# Antibody mutations against an HTH cro/C1-type protein

The target is an HTH cro/C1-type domain-containing protein from Eubacteriales.

Target sequence: MLREIVDELTSIRIKNKITMDELSLRSGVSQKHISNIENHRATPTIETLNKIANGLGVDIQLKISNHIPRNQKEVV

Starting antibody Fv, with each chain numbered sequentially: VH: QVQLQQWGAGLLKPSETLSLTCAVYGVSFSGNDYYWIRQPPGKGLEWIGEISKSGTITYNPSLKSRVTISVDTSKNQFSLKLSSVTAADTAVYYCAREDIRIIRMRLVVEIIWGQGTMVTVSS VL: DIQMTQSPSSLSASVGDRVTITCRASQSVLFLLNWYQQKPGKAPKLLIYAASSLESGVPSRFSGSGSGTDFTLTISSLQPEDFATYYCQQSLREPYTFGQGTKLEIK

A model of the two together, with the target as the first chain:
Amino acid sequence: MLREIVDELTSIRIKNKITMDELSLRSGVSQKHISNIENHRATPTIETLNKIANGLGVDIQLKISNHIPRNQKEVV
Amino acid sequence: QVQLQQWGAGLLKPSETLSLTCAVYGVSFSGNDYYWIRQPPGKGLEWIGEISKSGTITYNPSLKSRVTISVDTSKNQFSLKLSSVTAADTAVYYCAREDIRIIRMRLVVEIIWGQGTMVTVSS
Amino acid sequence: DIQMTQSPSSLSASVGDRVTITCRASQSVLFLLNWYQQKPGKAPKLLIYAASSLESGVPSRFSGSGSGTDFTLTISSLQPEDFATYYCQQSLREPYTFGQGTKLEIK
């Protein structure tokens, strides 16, 4: 499932003509780490995967977030 | 609507080869993952292997030496072969299709199973 | 292989009860945890994917929570049709292993 989720996110990036450098800027994830994730050379953390998805405007876990305040960003 | 129909011989003798086929209706075969899963009577589920949407075929290491999964895209079908069967291979065998999409910027997952094929390996 | 352990293995409950089933992974599976319902003679039915996402057509009394190694399926008010066996499955890494199942029976 993770590979397929990553491939869907990569397809969205490519279809919208967003470079890895631009996604790096939007997400705060290094371009090198994005490349490793997209090529399945690294397993992202939940936090990293959410950052990449949010940089593309995608919400992977929308129904969970009622109890996690945004100002606790270093906790999870 | 997406449907999976499966068939194959349900009664085997030890050392024979199990052969099952799954046909996919209502969608094109490409762009999705397809699985074989089995369940011994009264027991839990075991993932056998898959054909990924990229066409890569992978197997459970516990079965890798005896299992072959193949695809016939012209027929919208994929198949399972399990060689050298024993009583331990007696199970219901399922095919399944996994669809993973991002729709309206949200993750959507659908998994559809075939009806199952009871395979009995006699003594 | 990632081992998936469900608790309890079986459970007796009454209609209207709140039921909780747990699943523990031997290593982190992130949020990549599915829950299935299986009735006798039927294929498993996906209830929840990605730990907490409710599959289309599944009643809202079903909910999932957790991440990492510890996951929970909750049925808020048990209905007669909910008596079945429930399985968790990790979907992070091949082989995609299942829990041993939890049989939910009428008390």

All structures and binding outcomes here are computed predictions, and none has been measured experimentally.

## CDR-L1 and CDR-H3 against the target helices

The first mutant combines light-chain Phe31Ile and Leu32Tyr, and the result is a large predicted loss against the parent sequence, meaning the best design so far. In the parent, Phe31 lies against target Ile5, Ile46, Leu49 and Ile60, while Leu32 touches target Met1 and Leu2. The mutant cannot be placed confidently on the target. Shrinking one side chain and enlarging its neighbour may spoil this hydrophobic fit, but their effects cannot be separated.

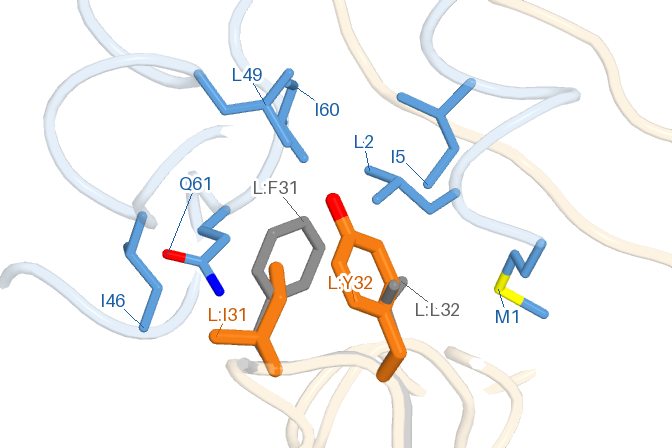
Light-chain Phe31Ile and Leu32Tyr are laid onto the parent pose near target Met1, Leu2, Ile5 and Ile46, with old side chains gray, new ones orange and target residues blue. Here and below, any dashes link polar atoms that lie close in one sampled model; a bond that most other predictions lack is treated as absent in the text.

Heavy-chain Asp33Ser with Ile102Val leaves predicted binding about unchanged. Ser33 replaces a like-charge encounter with target Glu4 by a hydrogen bond. Val102 keeps the backbone hydrogen bond to target Glu8 and still touches Ile12 and Val58, but no longer packs against Glu8 or Leu9. Better electrostatics may offset thinner packing, though neither mutation is tested alone. The parent sequence stays.

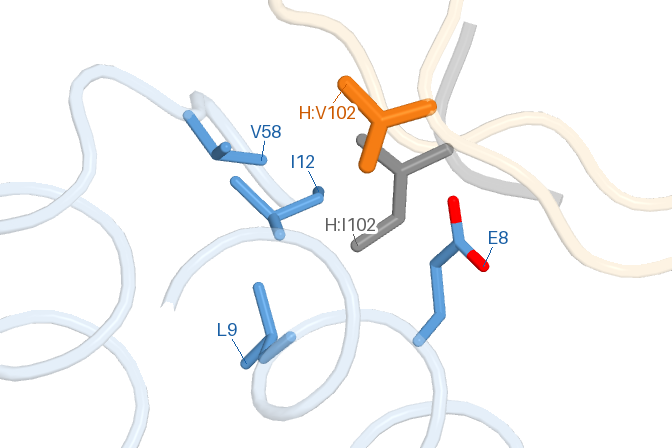
Heavy-chain Ile102Val is shown beside target Glu8, Leu9, Ile12 and Val58.

Together, heavy-chain Leu107Tyr and light-chain Leu32Asp are expected to hurt greatly. Leu107 normally rests on target Ile5 and Ile60, and Leu32 on target Met1 and Leu2. No reliable pose emerges for the mutant. Either a bulky phenol or a charge could be unwelcome among these nonpolar partners, and both mutations are dropped.

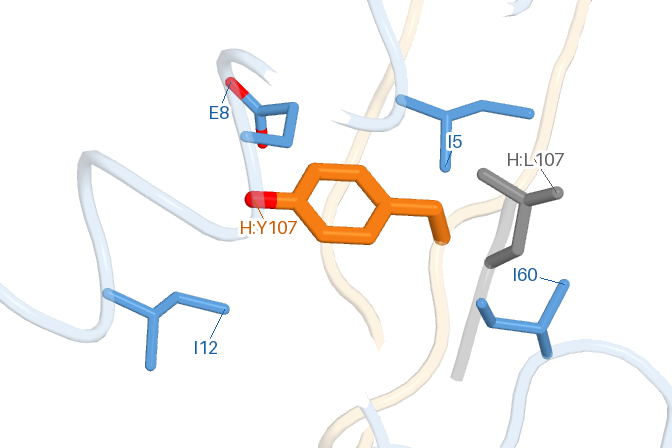
Heavy-chain Leu107Tyr is laid onto the parent pose near target Ile5, Glu8, Ile12 and Ile60.

Light-chain Leu30Val gives a predicted loss. Leu30 contacts target Ile46, and with valine the binding arrangement becomes uncertain. The shorter side chain may fail to reach that partner, so leucine stays.

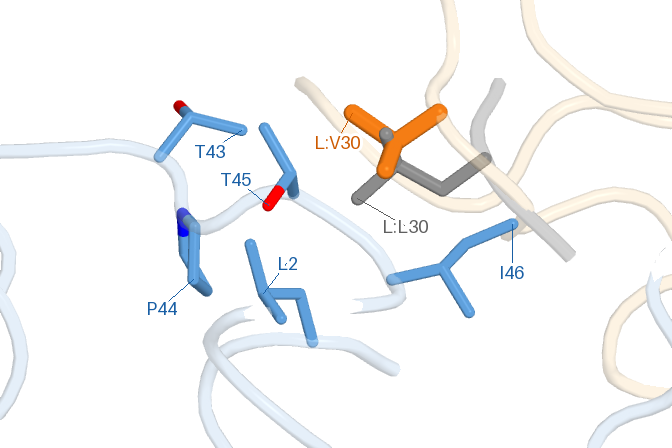
Light-chain Leu30Val is shown near target Leu2, Thr45 and Ile46.

For heavy-chain Leu107Pro, the predicted loss is large. The leucine that covers target Ile5 and Ile60 is gone, and the complex has no dependable pose. Proline has less reach and constrains the backbone, so it could disturb both the packing and the shape of CDR-H3.

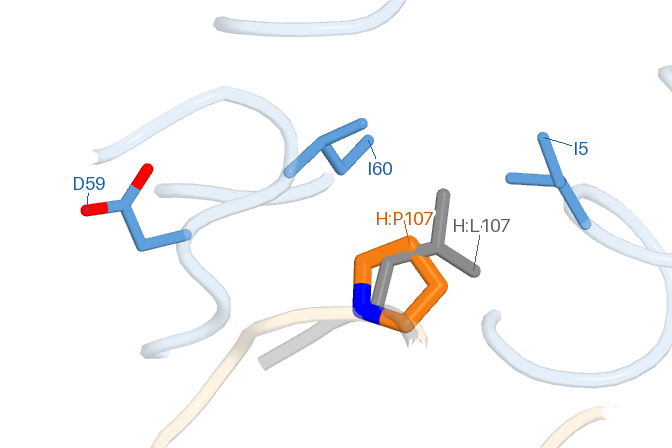
Heavy-chain Leu107Pro is laid onto the parent pose beside target Ile5, Asp59 and Ile60.

Heavy-chain Ile102Phe is expected to hurt badly. Ile102 fits among target Glu8, Leu9, Ile12 and Val58, whereas the phenylalanine mutant finds no convincing placement. Both residues are hydrophobic, which suggests that the ring has the wrong size or shape for this space. The starting design remains the parent sequence.

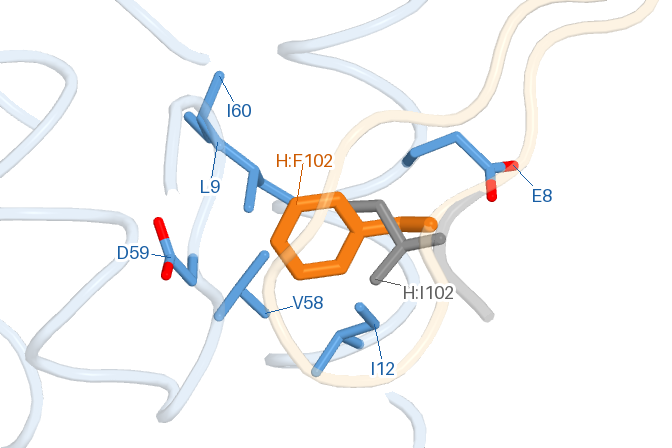
Heavy-chain Ile102Phe is laid onto the parent pose among target Glu8, Leu9, Ile12 and Val58.

## CDR-L3 and the target's N-terminus

Light-chain Ser91Met brings a predicted gain. Ser91 touches target Met1 and shares a backbone hydrogen bond with it, and Met91 keeps the packing without that bond. Elsewhere, heavy-chain Lys53 gains contact with target Glu4 and a salt bridge to Asp7. A longer nonpolar side chain plausibly suits Met1 better, although the benefit may be partly indirect. This mutant becomes the parent sequence.

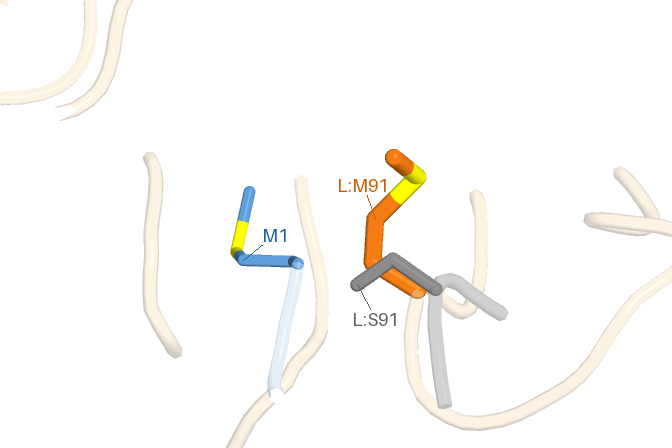
Light-chain Ser91Met is shown with target Met1.

With light-chain Leu92Phe, there is essentially no predicted change. Leu92 lies against target Leu2, but Phe92 meets target Ile14 in a shifted pose. A similar outcome can therefore hide a different arrangement, and it does not show that the ring fits the original site. Leucine is retained.

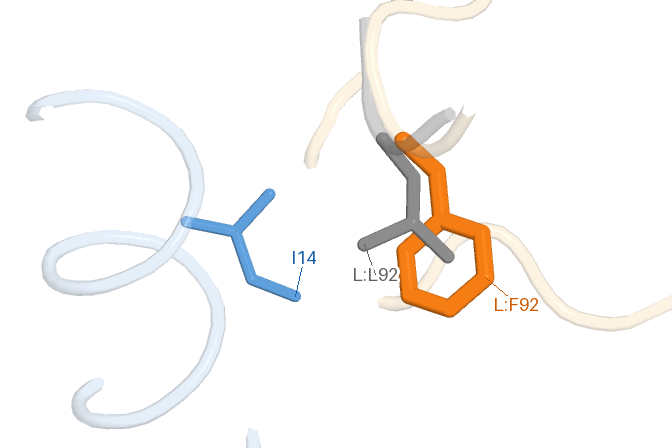
Light-chain Leu92Phe is shown near target Ile14, with the parent antibody laid onto the new pose.

## The Gly57 loop, Ile46 and the acidic helix

Heavy-chain Met105Arg is expected to help. Met105 touches target Gly57 and Val58 and forms a backbone-to-backbone hydrogen bond with Asp59. Arg105 keeps that bond and the Gly57 contact, gives up Val58, and adds a hydrogen bond to the backbone of Gly57. Arginine's flexible stem and polar tip seem well matched to a loop with accessible backbone groups. The mutation is carried forward.

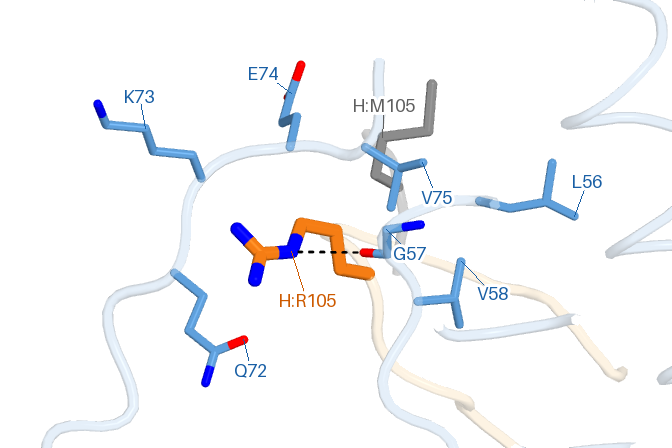
Heavy-chain Met105Arg is shown near target Leu56, Gly57 and Val58.

Light-chain Leu30Arg produces a large predicted loss. Leucine's partner here is target Ile46, and the arginine mutant cannot be positioned with confidence. Taken with the valine result, this suggests that the site needs both sufficient reach and a nonpolar tip. Leu30 stays.

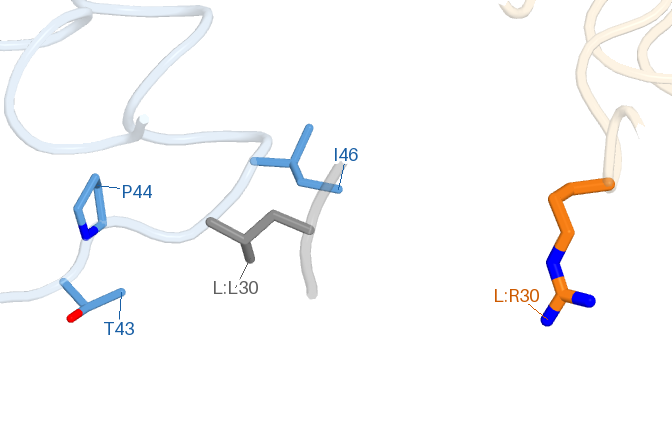
Light-chain Leu30Arg is laid onto the parent pose near target Thr43, Pro44 and Ile46.

Pairing heavy-chain Lys53Arg with Asp99Ser yields a predicted gain. Lys53 touches target Glu4 and Asp7 and forms a salt bridge with Asp7, whereas Arg53 touches Glu4 and Glu8 and bridges to Glu8. Position 99 has no stable target contact before or after. In the light chain, Phe31 regains contact with target Ile46, and Met91 forms the backbone hydrogen bond with target Met1. Arginine's broad charged group may suit this acidic helix, but removing Asp99 could also alter the loop's charge or shape. Both mutations enter the parent sequence, and neither can be credited alone.

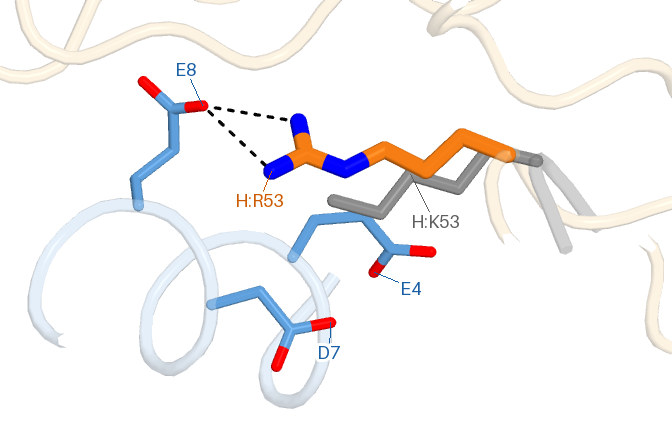
Heavy-chain Lys53Arg is shown facing target Glu4, Asp7 and Glu8.

A large predicted loss follows heavy-chain Ile102Pro. Besides packing against the target, Ile102 hydrogen-bonds through its backbone to target Glu8. Proline has no amide hydrogen to donate and restricts the loop, either of which could explain why no trustworthy pose remains. The mutation is discarded.

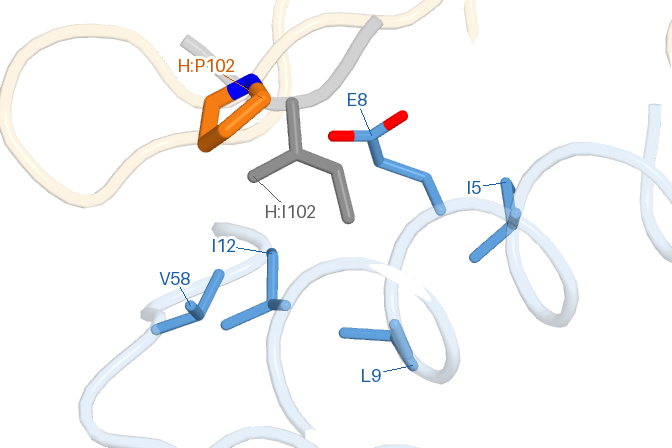
Heavy-chain Ile102Pro is shown near target Glu8, Leu9, Ile12 and Val58.

Heavy-chain Arg53Leu with Val109Gln is expected to hurt substantially. Leu53 makes no lasting target contact, so the salt bridge to target Glu8 and the packing on Glu4 and Glu8 disappear. Gln109 still touches target Met1, as valine does, but the pose moves. Losing the positive charge is a plausible cause, though the polar glutamine may contribute. The parent sequence is unchanged.

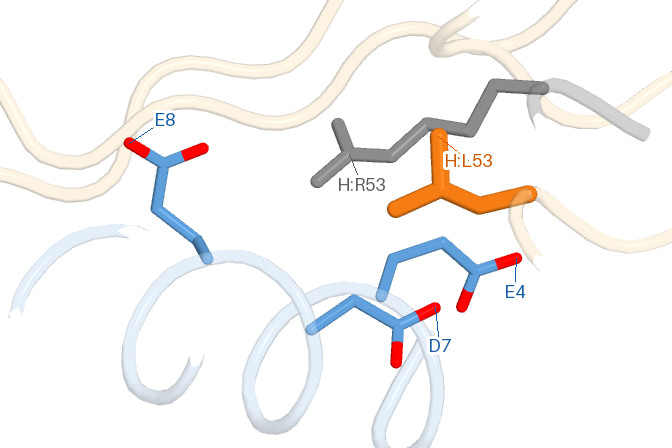
Heavy-chain Arg53Leu is shown facing target Glu4, Asp7 and Glu8.

## Along CDR-H3

For heavy-chain Arg105Phe, the prediction is a large loss. In the parent, Arg105 lies against target Gly57 and pairs its backbone with Asp59, while the mutant has no well-defined pose. Since methionine and arginine are both accommodated, the difficulty is probably the rigid, bulky ring more than nonpolar character itself. Arginine is kept.

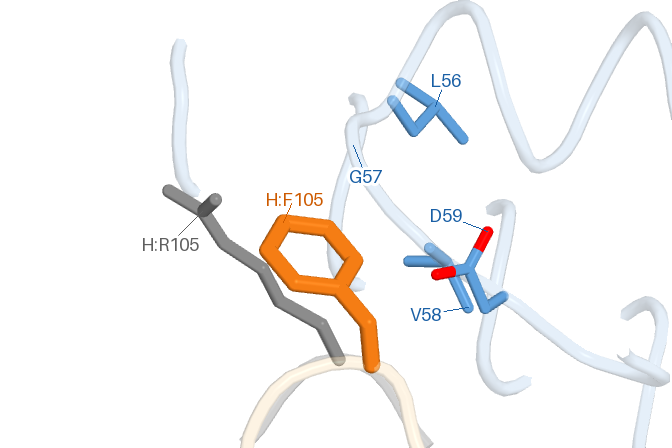
Heavy-chain Arg105Phe is laid onto the parent pose beside target Gly57, Val58 and Asp59.

Heavy-chain Arg101Tyr gives a large predicted loss. Both side chains only graze target Glu8, and heavy-chain Arg53 even gains a hydrogen bond to the backbone of target Glu4. The contacts do not explain this result. An effect on loop shape or longer-range charge attraction is possible, and Arg101 stays.

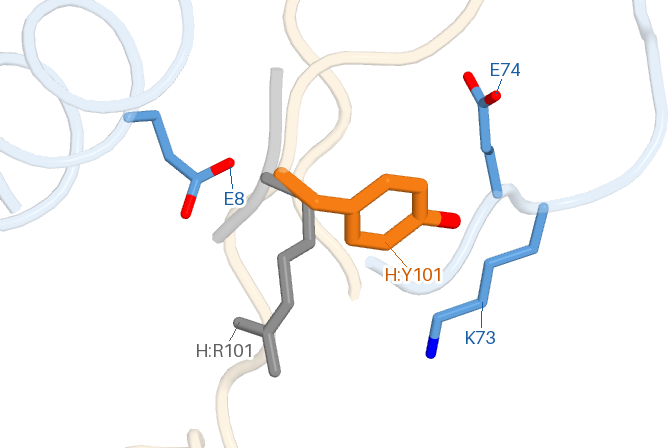
Heavy-chain Arg101Tyr is shown near target Glu8, Lys73 and Glu74, with the parent antibody laid onto the new pose.

Heavy-chain Ile102Leu is expected to hurt. Leucine keeps the backbone hydrogen bond to target Glu8 and touches the same Glu8, Leu9, Ile12 and Val58, so the contacts alone offer no explanation. Isoleucine and valine both branch at the beta carbon, unlike leucine, phenylalanine and proline. That shape may be what this position prefers, although valine appears only in a double mutant. Isoleucine is retained.

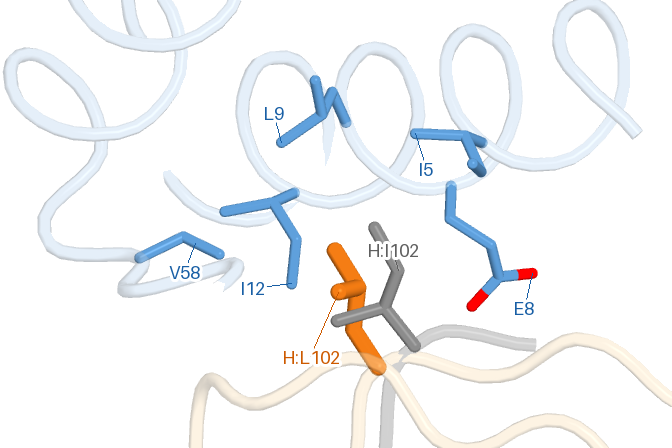
Heavy-chain Ile102Leu is shown among target Glu8, Leu9, Ile12 and Val58.

Heavy-chain Glu98Ala delivers a predicted gain and is adopted. Glu98 sits close to the like charge of target Glu4. Ala98 has no consistent target contact, while heavy-chain Arg53 gains a hydrogen bond to the Glu4 backbone. Relief of repulsion is the likely explanation, showing how a mutation can be useful without making a contact of its own.

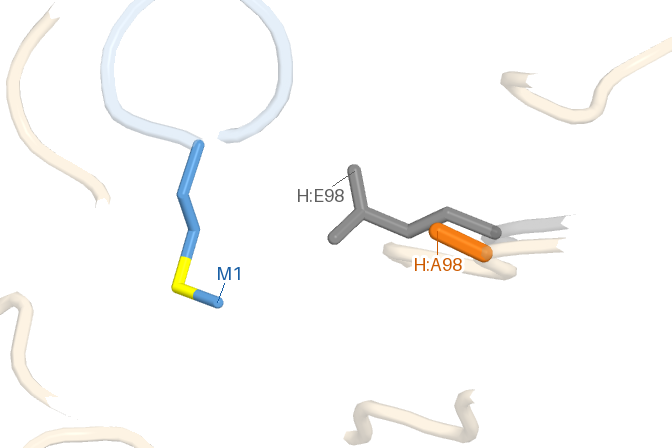
Heavy-chain Glu98Ala is shown with target Met1.

## The interface as a whole

The best design carries heavy-chain Lys53Arg, Glu98Ala, Asp99Ser and Met105Arg with light-chain Ser91Met. It shows a large predicted gain over the starting design, and its interface is modelled with confidence.

Final antibody sequence: VH: QVQLQQWGAGLLKPSETLSLTCAVYGVSFSGNDYYWIRQPPGKGLEWIGEISRSGTITYNPSLKSRVTISVDTSKNQFSLKLSSVTAADTAVYYCARASIRIIRRRLVVEIIWGQGTMVTVSS VL: DIQMTQSPSSLSASVGDRVTITCRASQSVLFLLNWYQQKPGKAPKLLIYAASSLESGVPSRFSGSGSGTDFTLTISSLQPEDFATYYCQQMLREPYTFGQGTKLEIK

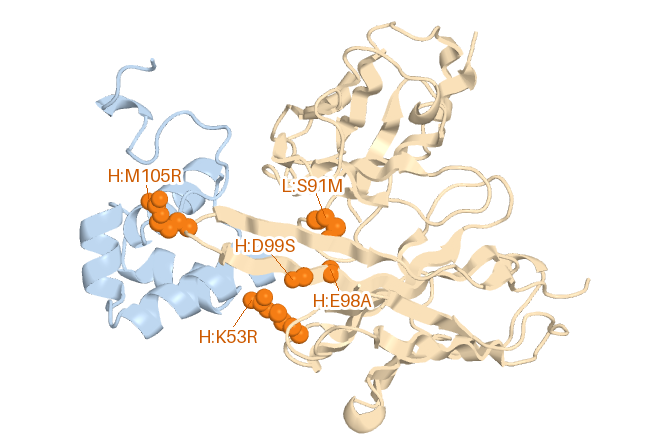
The final complex is shown with the target pale blue, the antibody pale orange and side chains that differ from the start as orange spheres.

The predictions favor closely fitted nonpolar side chains over the target's hydrophobic surface. In the heavy chain, these are Ile102 against target Leu9, Ile12 and Val58, and Leu107 against target Ile5 and Ile60. In the light chain, Leu30 and Phe31 cover the region around target Ile46, while Leu32, Met91 and Leu92 gather around target Met1 and Leu2. The evidence for Phe31 and Leu32 comes only from their contacts and from double mutants.

Beside the target's acidic Glu4, Asp7 and Glu8, the predictions favor a positive side chain at heavy-chain position 53, arginine at 101 and a small neutral residue at 98. Heavy-chain Asp33 and Glu50 remain near target Glu4, with no demonstrated benefit from replacing them. At the target's Gly57 loop, the preference at heavy-chain 105 is for a long, flexible side chain that can donate hydrogen bonds.

The changes predicted to be worth avoiding are proline at heavy-chain 102 or 107, aromatic rings at heavy-chain 101, 102 or 105, and a shortened or charged side chain at light-chain 30. At heavy-chain 102, even leucine is predicted to bind less well than isoleucine, so side-chain shape appears to matter alongside hydrophobicity.